The target is a plasmid stabilization system protein from Planctomycetota.

Target sequence: MQVDFHPDATIELAESSDWYAERSSTAARNFLVAVDVAIASIVNDPKRFFHIDDRHQSCSVIKFPFQVVYRVIDDRIVVIAVAHAKRRPGYWRGR

Starting minibinder: DKLMERFERQLKQVEKLIEEAPSDKLAAGKVIALGFFAELAIAIGRKKGSTDEIKEARAFIERAAEKAEGEDRQKLEEIIAKLNKAIEEVEAAN

The two are predicted to dock like this:
Amino acid sequence: MQVDFHPDATIELAESSDWYAERSSTAARNFLVAVDVAIASIVNDPKRFFHIDDRHQSCSVIKFPFQVVYRVIDDRIVVIAVAHAKRRPGYWRGR
Amino acid sequence: DKLMERFERQLKQVEKLIEEAPSDKLAAGKVIALGFFAELAIAIGRKKGSTDEIKEARAFIERAAEKAEGEDRQKLEEIIAKLNKAIEEVEAAN
């Protein structure tokens, strides 16, 4: 199953990675691995995680205050956001 | 310009991860970081209609793949294939 990123999700991931890297290169690495694990879990069973609405689901990034927000479109997954828990719920809906 | 600033920061982070990874336990994190770096390069290239950043990321990841073995090399080669496809798509749209 193919995974694509909305450009804004890629930017969010880069921004969050930068934030962790400025504090600890180990924390940045752990964050990126946790995001990768979340995406792998989505790929394994795309329909299993929480349904935000008709088109969006979310998967928690374990040990970090983030959610991976995604759509399942035909045979592919589109990551819509790498959303920090303090962001306004649904800020990504225009994507 | 904002996206190019992000690209330059991510390039520095990837270089730093490579310098800090003298052992096998950091190799998996390195491949993951390179995968996300490639996604950023693709996003930039699509937005700009330019292959320059995608090609720069490809060159870096190709060098990493030459030094990698087994599953790590295979994953890096898959990333390179994605970068090649993105280059073709951007060129066709121009």
């Amino acid at each position: 199953m193919q995974v694509d990123f909305h450009p804004d999700a890629t930017i969010e991931l880069a921004e969050s990675s930068d934030w962790y890297a400025e504090r600890s290169s180990t924390a940045a690495r752990n964050f990126l691995v946790a995001v990768d694990v979340a995406i792998a879990s989505i790929v394994n069973d795309p329909k299993r995680f929480f349904h935000i609405d008709d088109r969006h689901q979310s998967c928690s990034v374990i040990k970090f205050p983030f959610q991976v927000v995604y759509r399942v479109i035909d045979d592919r997954i589109v990551v819509i956001a790498v959303a920090h828990a303090k962001r306004r719920p649904g800020y990504w809906r225009g994507r | 310009d904002k996206l190019m600033e992000r690209f330059e920061r991510q390039l520095k982070q990837v270089e730093k991860l490579i310098e800090e990874a003298p052992s096998d336990k950091l190799a998996a994190g390195k491949v993951i970081a390179l995968g996300f770096f490639a996604e950023l390069a693709i996003a930039i290239g699509r937005k700009k209609g330019s292959t320059d950043e995608i090609k720069e990321a490809r060159a870096f990841i190709e060098r990493a793949a030459e030094k990698a073995e087994g599953e790590d090399r295979q994953k890096l080669e898959e990333i390179i294939a994605k970068l090649n496809k993105a280059i073709e798509e951007v060129e066709a749209a121009n």

All structures and binding outcomes here are computed, and none has been measured.

## Mutant 1: position 17

Changing L to E at position 17, in the binder's first helix, leaves the prediction about level. The leucine only grazes target S25 and R29, and the glutamate finds no lasting partner, so there is probably little contact to lose. The starting design stays.

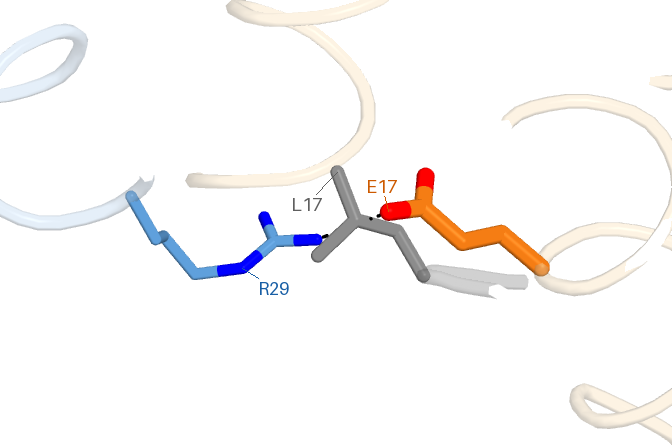
L to E at position 17 near target R29, with the old binder laid onto the new pose, the old side chain gray, the new one orange and target residues blue. Throughout, dashed lines are the polar contacts of just the one model drawn; only those that persist from model to model count as bonds in the text.

## Mutant 2: position 32

With I to K at position 32, in the second helix, the modelled interaction gets weaker. The isoleucine rests against target L32, V33 and D36, whereas the lysine mutant cannot be placed reliably. A long, charged side chain may suit this partly hydrophobic patch poorly, even with an aspartate nearby. Isoleucine is kept.

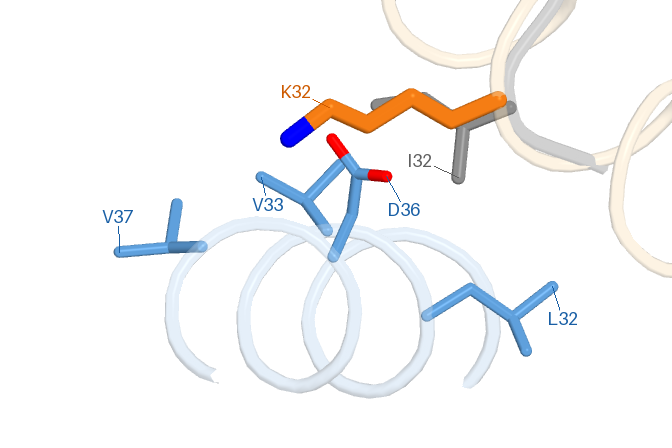
I to K at position 32, laid onto the earlier design's pose beside target L32, V33, D36 and V37.

## Mutant 3: position 36

F to W at position 36 comes out behind in the prediction. From the second helix, the phenylalanine nestles among target F5, L13, L32, V35, D36 and I39, a mostly hydrophobic pocket. With tryptophan the binding geometry becomes uncertain, which suggests that the larger ring does not fit. Phenylalanine stays.

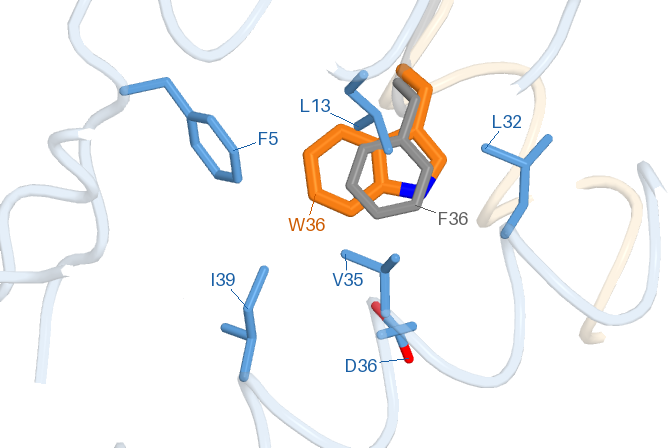
F to W at position 36 among target F5, L13, L32, V35, D36 and I39.

## Mutant 4: position 13

Q to H at position 13, in the first helix, gives a predicted gain. The glutamine hydrogen bonds to target D18 and leans on target A21, while the histidine only brushes A21, so the contacts do not explain the improvement. This becomes the best design so far, and H13 is carried forward.

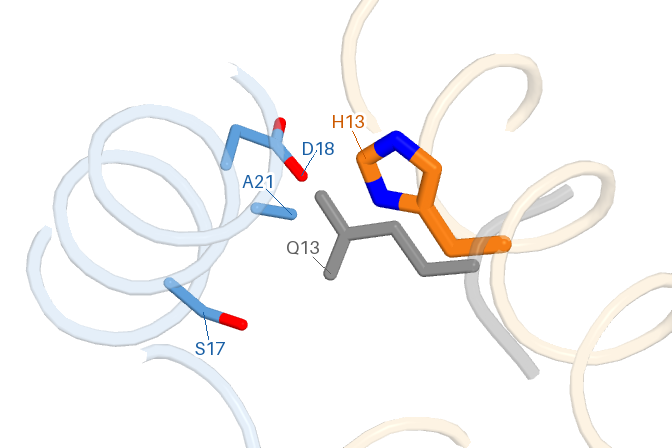
Q to H at position 13 with target S17, D18 and A21.

## Mutant 5: position 32

Mutating I to T at position 32 brings a large predicted loss. In place of isoleucine's packing against target L32, V33 and D36, there is no dependable model of the complex. Threonine is smaller and more polar, but that alone does not establish a cause. The mutation is dropped.

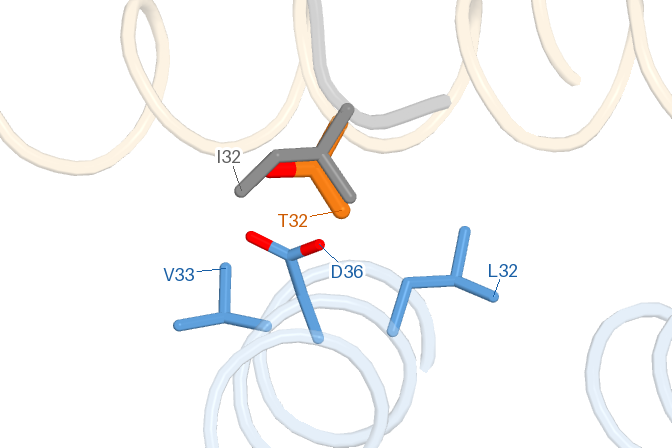
I to T at position 32 with target L32, V33 and D36.

## Mutant 6: position 6

The modelled interaction weakens with R to Y at position 6, in the first helix. Arginine lies along target A14 and E15 and forms a salt bridge with D18. Tyrosine touches and hydrogen bonds to target E15, but the salt bridge is gone. This acidic stretch seems to favor a positive charge, and arginine remains.

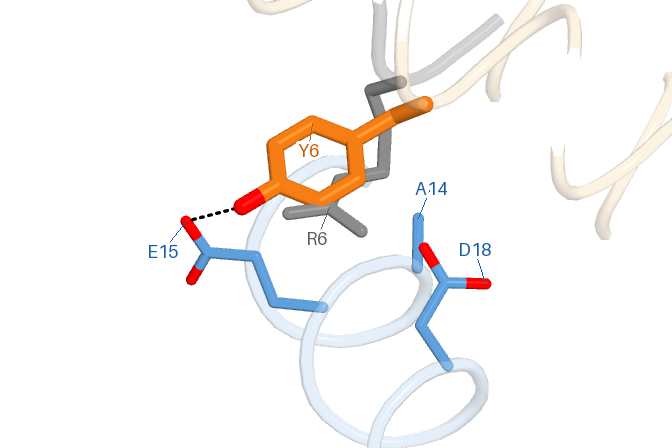
R to Y at position 6 facing target A14, E15 and D18.

## Mutant 7: position 82

K to I at position 82, in the fourth helix, falls far behind in the prediction. In the best design so far the lysine makes only glancing contact with target V3, on a strand, yet the mutant has no trustworthy placement. So light a contact does not account for the loss. Lysine is retained.

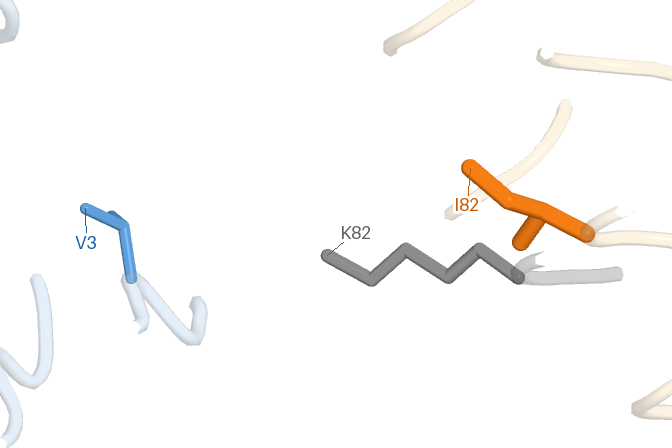
K to I at position 82 beside target V3.

## Mutant 8: position 3

After L to F at position 3, the modelled interaction gets much weaker. The leucine, near the start of the first helix, sits against target I11, and with phenylalanine the binder's position is unresolved. A rigid ring may be hard to accommodate here. Leucine stays.

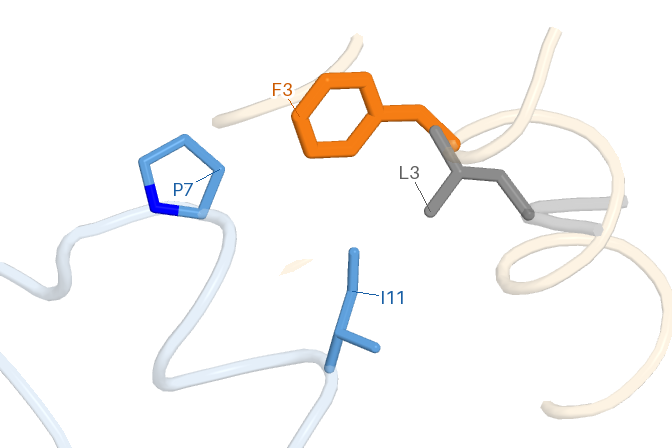
L to F at position 3 near target P7 and I11.

## Mutant 9: position 9

R to E at position 9, in the first helix, is a predicted loss. Arginine lightly touches target D18 and E22, while glutamate just reaches D18. The charge reversal probably turns attraction into repulsion, which can matter even without close packing. Arginine is kept.

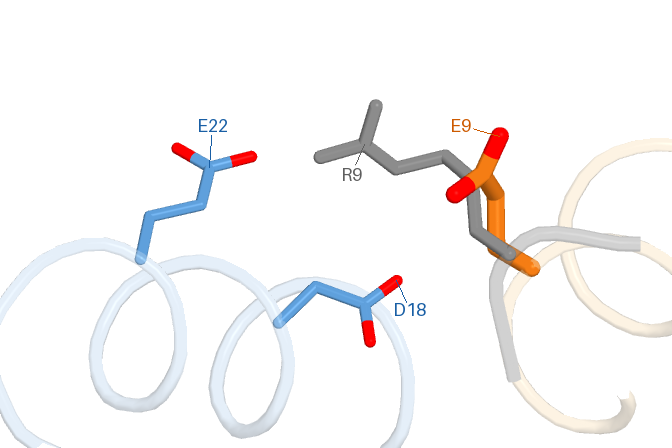
R to E at position 9 facing target D18 and E22.

## Mutant 10: position 17

The mutant with L to V at position 17 comes out behind in the prediction. In the best design so far the leucine lies against target R29, whereas valine holds no stable contact. Shorter reach may contribute, but glutamate also lacks contact and costs nothing evident in the starting design, so that explanation is incomplete. Leucine remains.

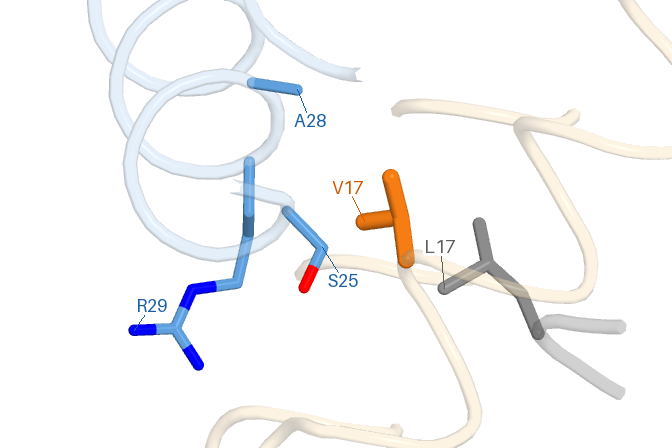
L to V at position 17 near target S25, A28 and R29, with the old binder laid onto the new pose.

## Mutant 11: position 10

Q to I at position 10, in the first helix, produces a large predicted loss. Glutamine sits on target A14 and hydrogen bonds to both its backbone and target D18. The isoleucine mutant has no reliable bound arrangement, perhaps because its branched side chain gives up those bonds without supplying useful packing in return. It is set aside.

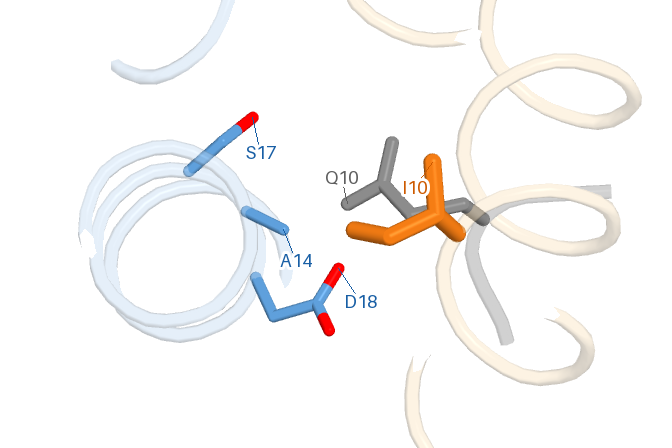
Q to I at position 10 with target A14, S17 and D18.

## Mutant 12: position 33

With A to L at position 33, in the second helix, the modelled interaction gets far weaker. Alanine just skims target L32, and the leucine mutant cannot be positioned with confidence. There may be room for only a small side chain here. Alanine stays.

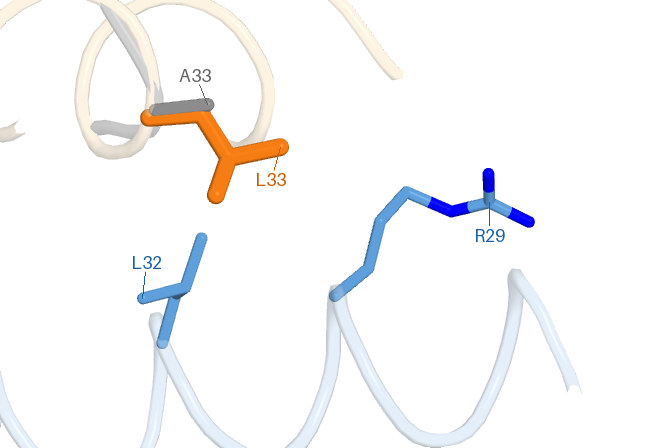
A to L at position 33, laid onto the earlier design's pose near target R29 and L32.

## Mutant 13: position 13

H to I at position 13 lands behind in the prediction. Isoleucine packs against target A21, which histidine only grazes, so closer contact there is evidently not enough. With target D18 nearby, a polar ring may be the better match. Histidine is retained.

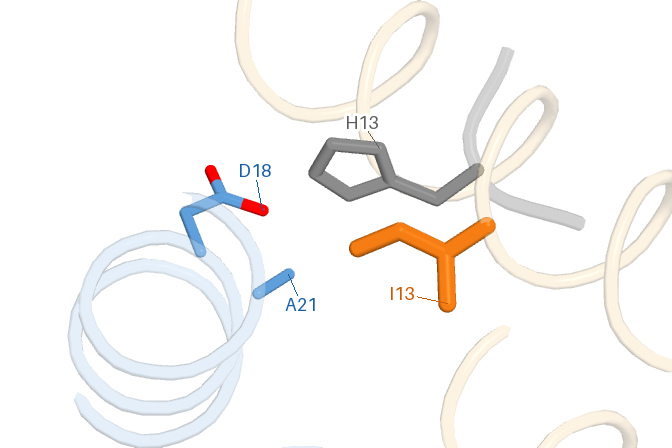
H to I at position 13 beside target D18 and A21.

## Mutant 14: position 32

I to S at position 32 makes no clear predicted difference. Serine keeps the contacts with target L32, V33 and D36 and adds a hydrogen bond to D36, while binder L26 loses touch with target R29. The new bond may offset the smaller hydrophobic surface, though why threonine fares so much worse is unexplained. The best design so far keeps isoleucine.

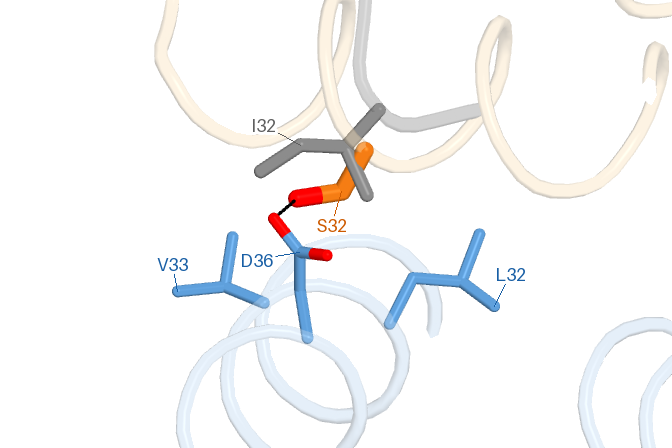
I to S at position 32 with target L32, V33 and D36.

## Mutant 15: position 3

Swapping L to M at position 3 gives a predicted loss. Both side chains rest on target I11, and binder R6 picks up a contact with that residue too, so the contacts offer no reason for the drop. Leucine stays.

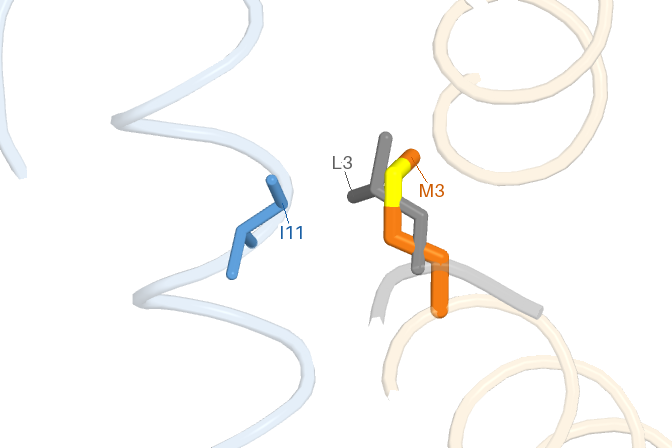
L to M at position 3 beside target I11.

## Mutant 16: position 29

The modelled interaction gets stronger with G to E at position 29, in the second helix. Glycine hardly reaches target V33. Glutamate packs against target V33 and R29 and forms a salt bridge with that arginine. The charge pairing and added surface probably help, and replacing glycine may also steady the helix. This is now the best design so far, carrying H13 and E29.

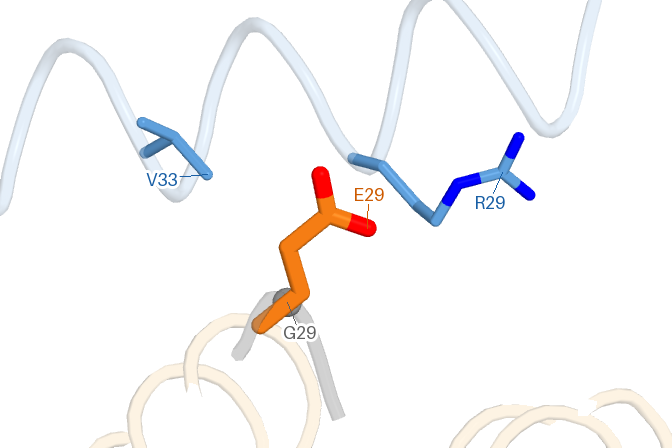
G to E at position 29 facing target R29 and V33.

## Mutant 17: position 10

Q to F at position 10 comes out far ahead in the prediction. Glutamine touches target A14 and hydrogen bonds to D18, while phenylalanine spreads across target A14, S17 and D18. A flat ring plausibly covers the small alanine and serine side chains well enough to repay the lost bond, as isoleucine apparently cannot.

Other contacts shift too. Binder H13 now meets target E22, and binder L40 meets target I11. Meanwhile binder L3 leaves target I11, and binder K82 loses a hydrogen bond to the backbone of target V3. The mutation is kept.

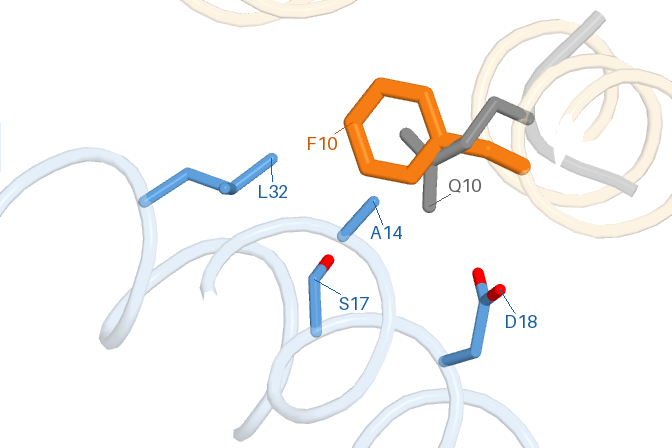
Q to F at position 10 with target A14, S17, D18 and L32.

## What the predictions favor

The best design overall combines Q to H at position 13, G to E at position 29 and Q to F at position 10. It comes out far ahead of the start in the prediction, with a confidently modelled interface.

Final sequence: DKLMERFERFLKHVEKLIEEAPSDKLAAEKVIALGFFAELAIAIGRKKGSTDEIKEARAFIERAAEKAEGEDRQKLEEIIAKLNKAIEEVEAAN

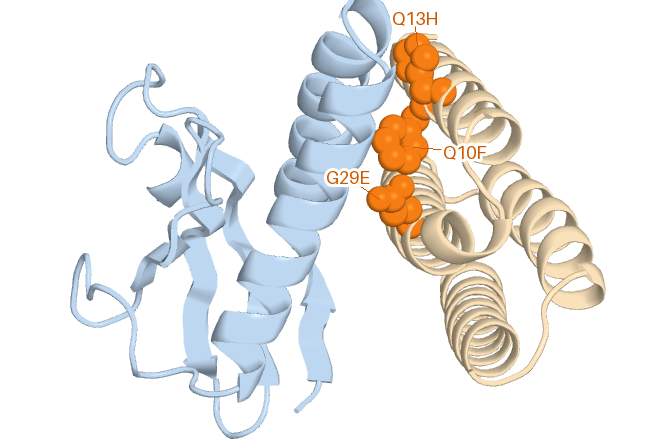
The whole final complex, with the target pale blue, the binder pale orange and the side chains that differ from the start as orange spheres.

On the binder's first helix, the predictions favor rings alongside positive charges. F10 covers target A14, S17 and D18, and H13 hydrogen bonds to target D18 in the final model while touching A21 and E22. Binder R6 pairs with target E15 and D18, and binder R9 with target E22. Farther along, the preferred charge flips: target R29 forms salt bridges with binder E20 and, from the second helix, E29, while binder L17 packs against it.

On the second helix, the predictions favor phenylalanine at position 36 for the hydrophobic pocket, isoleucine or serine at 32, and a small alanine at 33. Binder E39, L40, A43 and K47 extend the interface over target F5, P7, D8, T10, I11 and A14, though no mutant tests them. Binder L3 and K82 are worth keeping despite having no steady contact in the final model, since the replacements tried all bring predicted losses.

The predictions argue against extra bulk at binder positions 3, 33 and 36, giving up the positive charge at 6 or 9, and lysine at 32. They also disfavor the beta-branched replacements tried: isoleucine at 10, 13 and 82, valine at 17 and threonine at 32.